Mutating a minibinder against ribosomal silencing factor RsfS

The starting design is an 80-residue helical minibinder that rests its second and fourth helices on the bacterial ribosomal silencing factor RsfS. All structures and binding outcomes here come from prediction, with no experimental measurement.

Target sequence: MDLVSNQAGLDQEAEDALSRLSPEQRSQTILSLILQELDDDKAENVVTIPLAGKSDIADAMVIASGRSQRHVAAMADKVLRRLKDAGFGRARIEGKTACDWVLIDAEDVIVHLFRPEVRDFYNLERVWSEAAHAPAKPDA

Starting binder sequence: MTKKEKAIKILEEIREEIKKGNKKEVAFLIFKLILEFGSKPGDDEEIRELMKKVVRDLKEKMKGEPVFIFIKLLKKMLKQ

Modelled complex:
């Protein structure tokens, strides 16, 4: 039995094809894969925050809720798997032990998976809202 | 106030909120840095050293898994 690509490791052919994408095409591919997986897993309240032109940390942040710690953990695993199968195996995860808040760093896209009460507590979306309304907030 | 002065002020606010254990405010201030400055703070040596102090404070003074998320985000701003 012959092991194809055993020296190059995982999915060398997929990685070669990805190197031909423009940065924008790469970013859109990653985002599409993430959003498709979250939709398939019935993630709740999925929000995409574009960062291009605002911050160079990533091109977008995705925020979503899972119904339970188990649901958050499953979604995180499946997002990582879908990215790896498509050649984006460099994605990394933080927060998986408790799964109250999980961060997936997929380089061009950062994903935040929360339990709903934890999402409400941190209320990260207000940062984007305040940036969008910065000149219109005279109330001190 | 210059961009450098604003970044330093936010980083010092993060250090104060870490001392208080205020995870919510620490998260807010980190995302504010991300939006206003991206990775540019990492280009300045004084700011890099202050960011390293923030990472150290997180490791030493704050508990829970949000700490690792905070550290990851700060390291992305440092281009690490």
């Amino acid at each position: 039995m012959d092991l194809v690509s055993n020296q190059a490791g995982l999915d060398q052919e997929a990685e070669d094809a990805l190197s031909r994408l423009s940065p924008e095409q790469r970013s859109q591919t990653i985002l599409s894969l993430i959003l498709q997986e979250l939709d398939d897993d019935k993630a709740e309240n999925v929000v995409t925050i574009p960062l291009a032109g605002k911050s160079d940390i990533a091109d977008a942040m995705v925020i979503a809720s899972g119904r339970s710690q188990r649901h958050v953990a499953a979604m995180a695993d499946k997002v990582l798997r879908r990215l790896k199968d498509a050649g984006f195996g460099r994605a990394r995860i933080e927060g998986k032990t408790a799964c109250d808040w999980v961060l997936i760093d997929a380089e061009d896209v950062i994903v935040h998976l929360f339990r709903p009460e934890v999402r409400d507590f941190y209320n990260l979306e207000r940062v984007w809202s305040e940036a969008a309304h910065a000149p219109a907030k005279p109330d001190a | 106030m210059t961009k450098k002065e604003k970044a330093i002020k936010i980083l010092e606010e993060i250090r104060e909120e870490i001392k208080k254990g205020n995870k919510k405010e620490v998260a807010f201030l980190i995302f504010k840095l991300i939006l206003e400055f991206g990775s540019k703070p990492g280009d300045d040596e004084e700011i890099r050293e202050l960011m390293k102090k923030v990472v150290r404070d997180l490791k030493e003074k704050m508990k829970g898994e949000p700490v690792f998320i905070f550290i990851k985000l700060l390291k992305k701003m440092l281009k690490q």

On binder helix 2, F31 sits among target M61, W101, H112, L124, V127 and W128, with I34 and L35 making hydrophobic contacts nearby. On helix 4, I69, F70 and L73 cover target W101 and L103, while K72 and K76 form salt bridges with target D105. Each design below mutates the current lead, initially this starting binder, and is compared with it. Mutated positions always belong to the binder.

The first design is E65F/P66W, in helix 4. E65 lies against target G95, T97 and A98 and hydrogen bonds to the latter two, while P66 only grazes target Y122. The pair is predicted to destabilize the complex severely, and no reliable bound arrangement emerges. Two large rings side by side may be hard to fit, and replacing proline could also alter the local backbone.

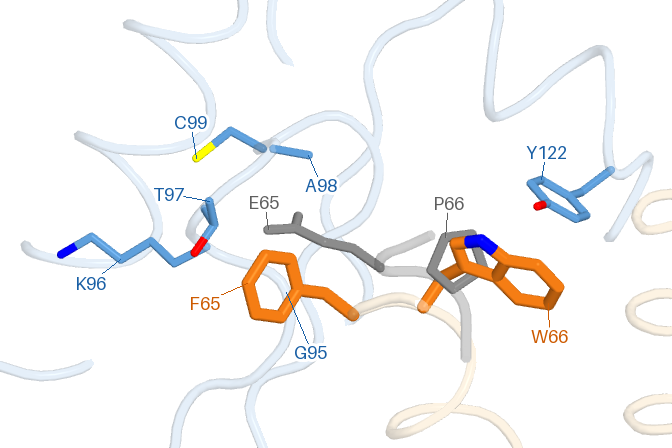
E65F/P66W near target G95 to C99 and Y122, with old side chains in gray, new ones in orange and target residues in blue. Each close-up shows one of several predicted models, with close polar atoms joined by dashes; only those that persist from model to model count as bonds in the text.

E65K/I69Y reverses the charge at the same glutamate and enlarges I69, which contacts target E94, W101 and L103. This design comes out far behind in the prediction, with its placement uncertain. Tyrosine may be too bulky for the space isoleucine fills, though the lysine could also contribute.

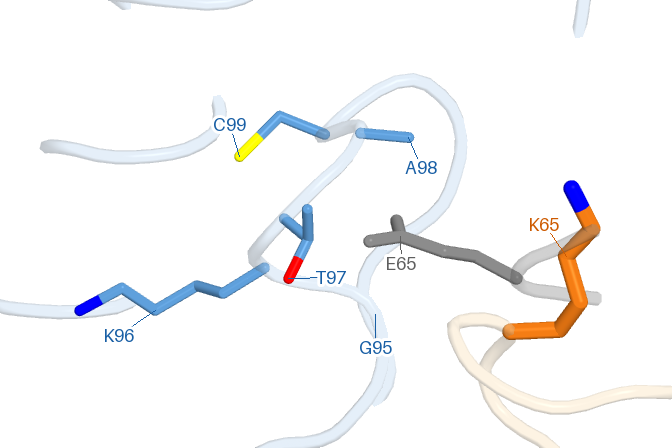
E65K beside the target loop from G95 to C99.

D43K reverses a charge in a binder loop that has no lasting contact with the target. It is expected to hurt. The lysine makes no steady contact either, so the interface does not explain the loss.

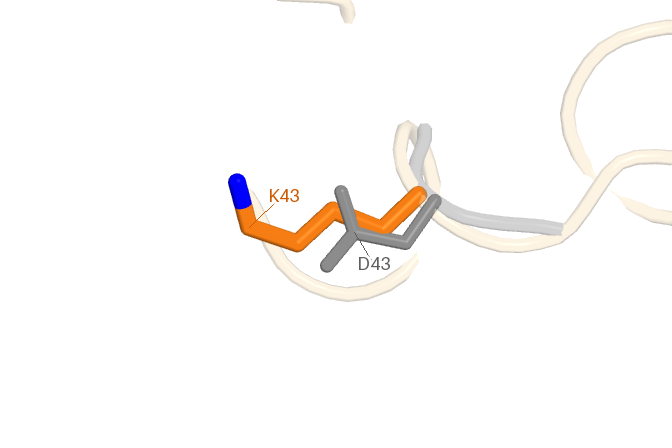
D43K, with no target residue close enough to show.

L73R puts a charge in helix 4 where leucine rests on target L103. The mutation is predicted to destabilize the complex greatly, leaving no dependable pose. The likely cause is that arginine is costly to strip of water and gains little from a hydrophobic neighbor.

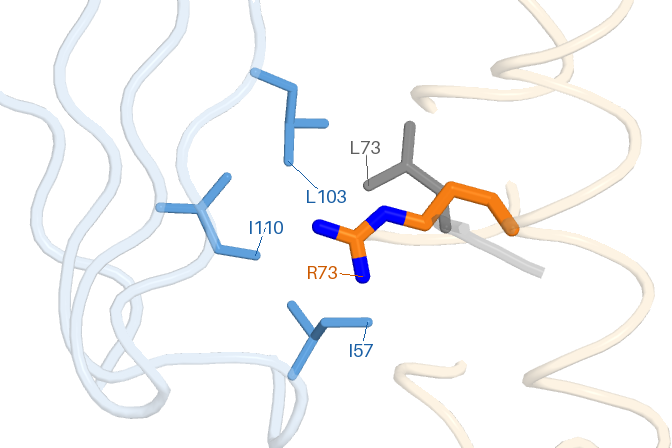
L73R with target I57, L103 and I110.

P66W/K76V combines the proline replacement with a shorter side chain at K76, which lies along target I57 and I110 and pairs with target D105. It comes out far behind, and the prediction cannot place the binder with confidence. Valine cannot form the salt bridge, but P66W has now appeared in two large losses, so either mutation could be responsible.

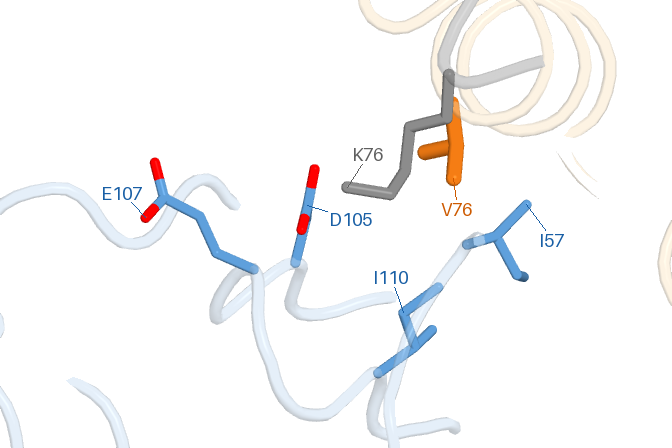
K76V with target I57, D105, E107 and I110.

K24R/F70Y alters both contacting helices: K24 touches target F121, and F70 touches target W101. Together the mutations are expected to hurt. Y70 keeps its contact and R24 adds a hydrogen bond to the backbone of target F121, but the arginine also approaches target R126, and binder E65 loses its hold on target T97. Repulsion between the arginines may outweigh the new bond, although the tyrosine's effect is not separated out.

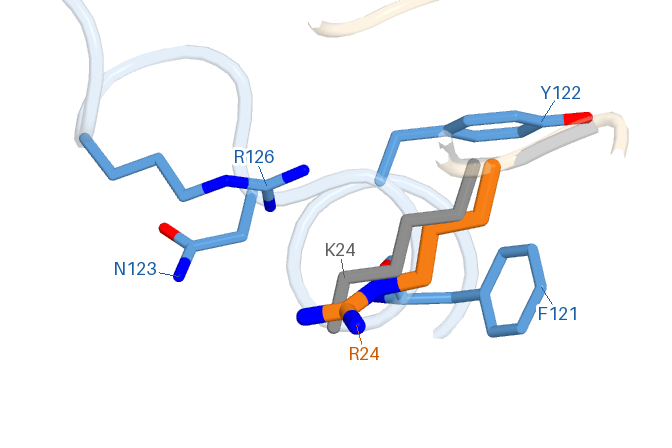
K24R with target F121, Y122, N123 and R126.

In L35M/M77I, the original leucine contacts target V127, W128 and A131, and the methionine just brushes target I57. The prediction comes out about level. M35 trades target A131 for L51, I77 settles against target I57, and binder E65 loses a hydrogen bond to the target T97 backbone. These hydrophobic exchanges seem to rearrange the packing without improving it, and neither is kept.

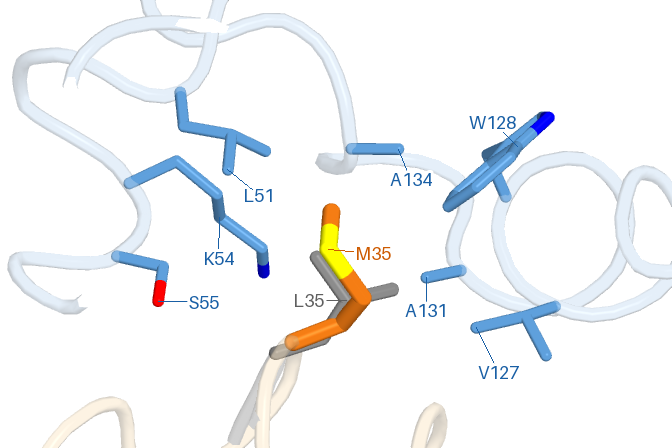
L35M with target L51, V127, W128 and A131.

F70E replaces the helix 4 ring that contacts target W101 with a carboxylate. This is expected to hurt badly, and no convincing pose is found. Glutamate probably both removes the aromatic packing and brings an unpaired charge to a nonpolar surface.

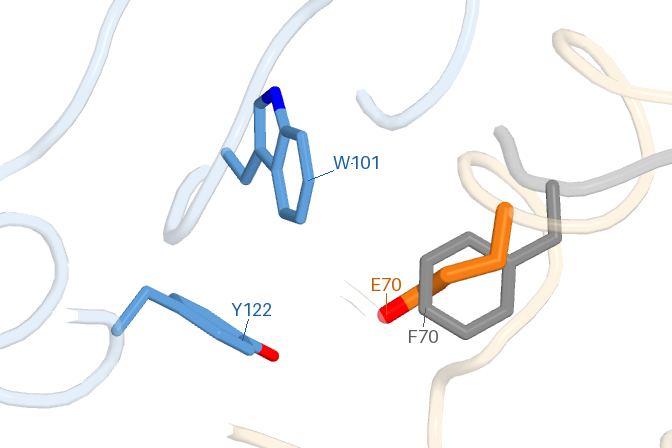
F70E with target W101 and Y122.

K72H changes a helix 4 lysine that touches target E94 and forms a salt bridge with target D105. It is predicted to stabilize the complex substantially and becomes the current lead. The histidine still touches E94, hydrogen bonds to D105 and also reaches target L103. A compact ring plausibly suits this mixed patch on the target's strands, offering a polar edge to the acid and a flat face to the leucine. The gain comes even though binder E65 loses its contact with target G95 and its hydrogen bonds to T97.

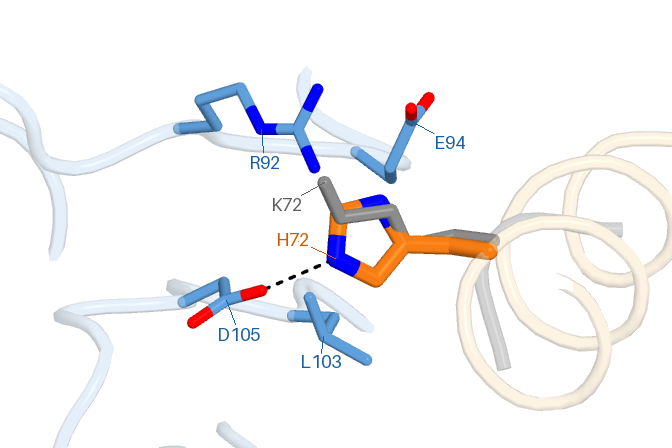
K72H with target R92, E94, L103 and D105.

F68K/H72Y replaces that histidine along with F68, which scarcely meets target E94. The predicted stability is essentially unchanged, so the lead stands. K68 remains marginal, while Y72 keeps the histidine's contacts, including the hydrogen bond to target D105, and adds target R92. This supports the idea that position 72 suits a ring able to hydrogen bond.

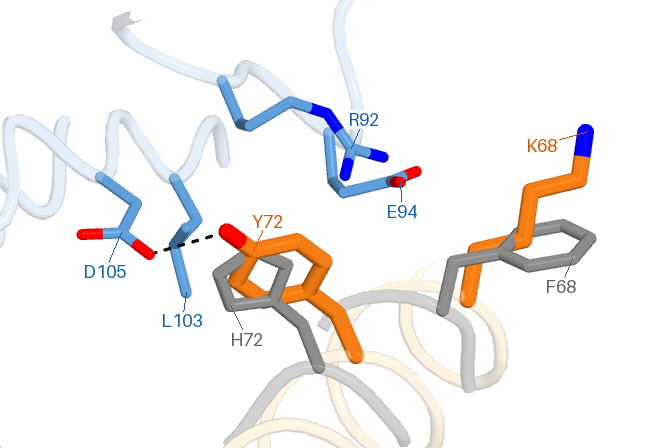
F68K/H72Y with target R92, E94, L103 and D105.

F28L/F31L shrinks two rings on helix 2. In the lead, F28 lies against target R126 and V127, and F31 fills the hydrophobic patch around target M61, L124 and W128. The design draws level in the prediction and is not kept. L28 touches target L124 and V127, and L31 retains only L124 and W128. New contacts may compensate: binder K24 reaches target Y122, L35 reaches target A131 and E65 regains target G95.

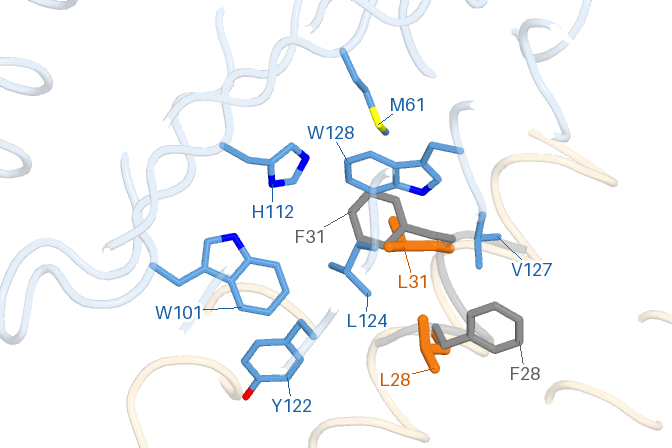
F28L/F31L with target M61, W101, H112, L124, V127 and W128.

E65Y/K76R changes E65, now touching only target A98, and the lysine paired with target D105. It is expected to make little difference, and the lead stays. Y65 spreads over target A98, D100, W101 and V118. R76 keeps the salt bridge and hydrogen bonds to the backbones of target I57 and E107, but leaves I110. Position 65 can apparently hold a ring in this setting, which casts more suspicion on P66W in the first design.

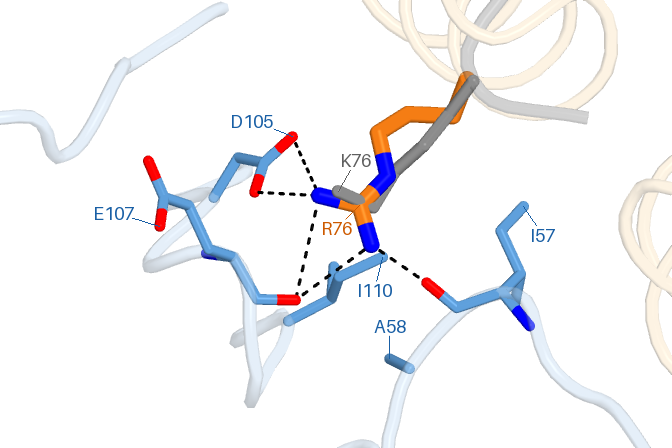
K76R with target I57, A58, D105, E107 and I110.

A27H/K76R pairs the same arginine with a mutation of A27, the small helix 2 residue set against target W101 and Y122. The combination comes out far behind in the prediction. R76 makes the same contacts as before, H27 adds target L124, and binder E65 recovers its hydrogen bonds to target T97. Since K76R was tolerated alongside E65Y, histidine is the likelier cause, perhaps because it crowds a space sized for alanine.

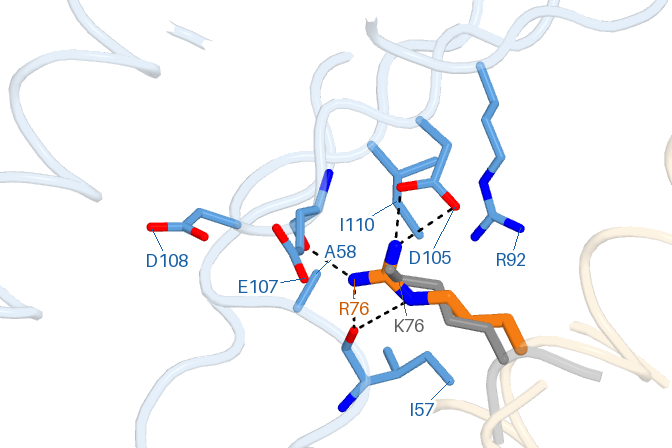
K76R with target I57, R92, D105, E107 and I110.

K23G/L73R removes the helix 2 side chain touching target Y122 and again replaces the leucine on target L103. A large destabilization is predicted, with no trustworthy pose. Glycine can weaken a helix, but L73R did comparable damage alone in the starting binder and may be sufficient here.

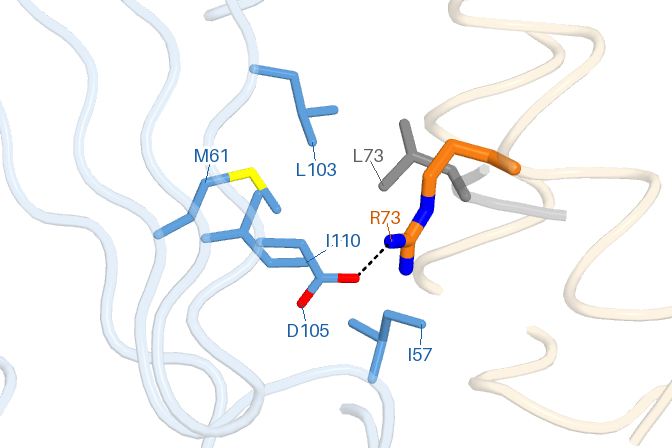
L73R with target I57, M61, L103, D105 and I110.

K76E reverses the charge of the lysine that bridges to target D105 and lies along target I57 and I110. It is expected to hurt considerably. The glutamate keeps I57 and finds a salt bridge with target R92, but loses I110 and sits close to the negative D105. Turning that attraction into repulsion probably costs more than the new pairing returns.

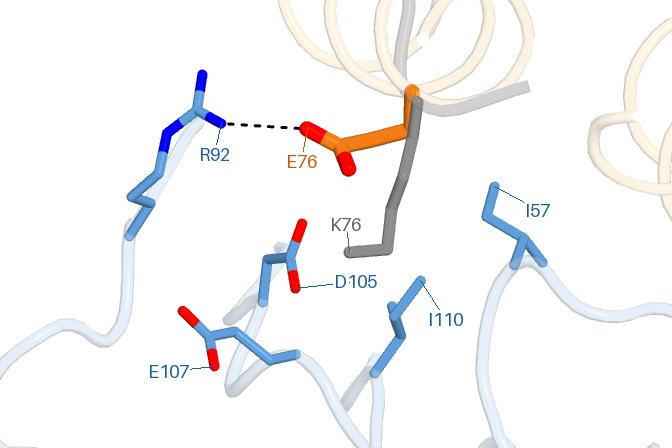
K76E with target I57, R92, D105, E107 and I110.

F28Q/F68R makes two aromatic positions polar: F28 contacts target R126 and V127, and F68 hardly reaches target E94. The design comes out ahead in the prediction and becomes the current lead, keeping H72. Q28 still touches V127 and hydrogen bonds to the backbone of target Y122, while R68 forms a salt bridge with E94. Both seem to find polar partners that phenylalanine could not use, though their separate contributions are unknown.

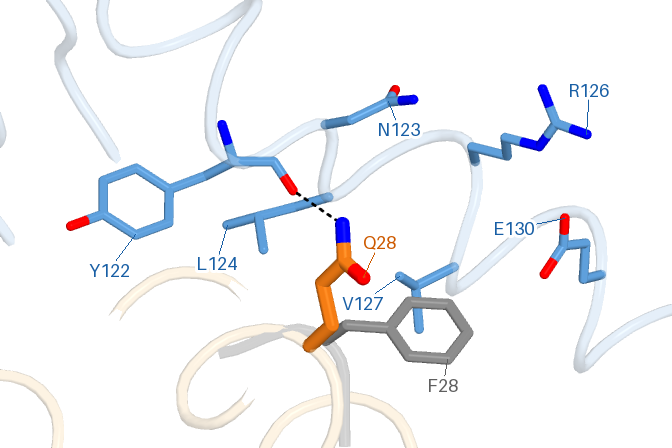
F28Q with target Y122, N123, L124, R126, V127 and E130.

K24E/R68K changes the lysine now touching target F121 and Y122, and the arginine just paired with target E94. The complex is predicted to be about as stable as before, and the lead is retained. E24 contacts only F121, and K68 loses the salt bridge. That bridge may therefore be worth little, unless the glutamate offsets its loss.

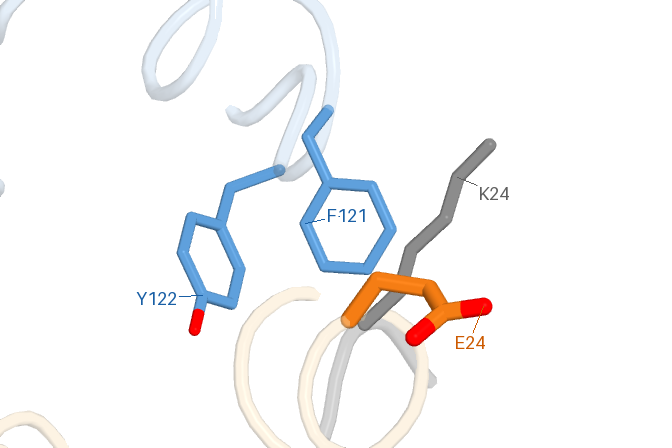
K24E with target F121 and Y122.

K52R is a conservative change in binder helix 3, at a position without steady target contact. It is expected neither to help nor to hurt and is not adopted. The arginine also stays clear of the target, consistent with the unchanged outcome.

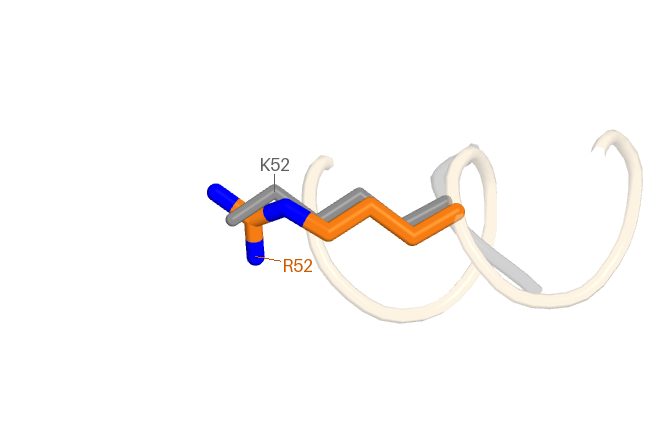
K52R, with no target residue near enough to draw.

K23L/D43K replaces the lysine on target Y122 and revisits the loop aspartate away from the interface. It comes out roughly even in the prediction, leaving the lead in place. L23 keeps the tyrosine contact, K43 finds no steady partner, and binder K76 gains a hydrogen bond to the backbone of target I57. Leucine may simply stand in for the hydrocarbon part of lysine. The contacts do not show why the earlier cost of D43K is absent.

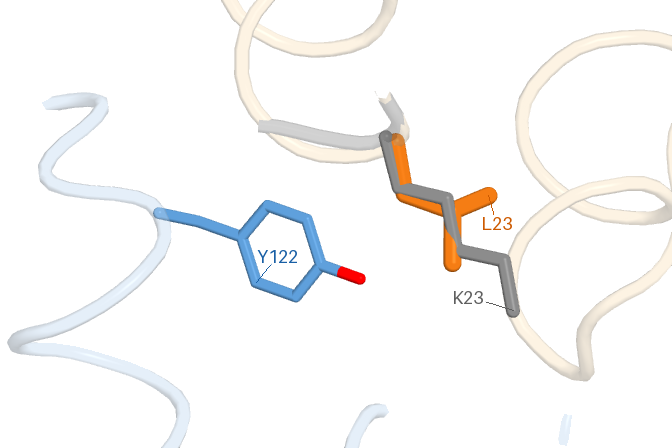
K23L with target Y122.

The best design overall is the current lead, F28Q/F68R/K72H. It comes out far ahead of the starting binder in the prediction, and its interface is modelled with confidence.

Final binder sequence: MTKKEKAIKILEEIREEIKKGNKKEVAQLIFKLILEFGSKPGDDEEIRELMKKVVRDLKEKMKGEPVRIFIHLLKKMLKQ

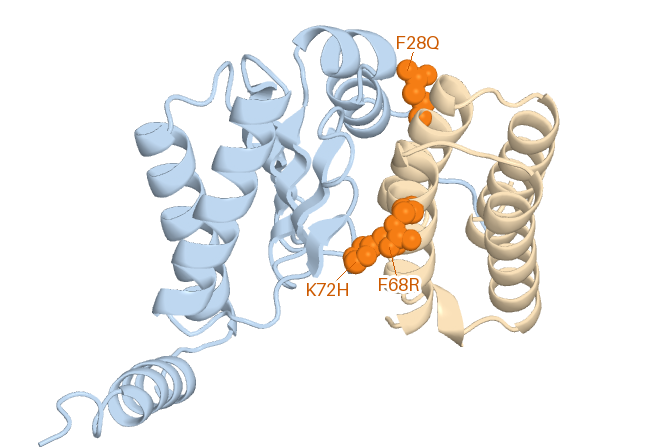
The final complex, with the target in pale blue, the binder in pale orange and the side chains at F28Q, F68R and K72H as orange spheres.

Against RsfS, the predictions favor a hydrophobic center bordered by well-matched polar groups. Binder I69, F70 and L73 cover target W101 and L103, while F31, I34 and L35 cover the surface around target I57, M61, L124, V127 and W128. Helix 2 tolerates some hydrophobic exchange, including leucine at 31 and methionine at 35 in paired mutations. Position 27 appears best kept small.

Around target D105, the predictions favor a hydrogen-bonding ring at binder position 72 and a positive side chain at 76. Histidine at 72 gives the clearest single gain, and tyrosine appears to serve similarly. Glutamine at 28 and arginine at 68 are favored as a pair, reaching the target Y122 backbone and E94.

The clearest things to avoid are glutamate at 70, arginine at 73 and a negative charge at 76. Bulkier residues at 27, 66 and 69, and arginine at 24, are also suspect, though each was tested only alongside another mutation. Extra contacts alone do not bring a predicted gain: the size and charge of each side chain need to suit the patch it meets.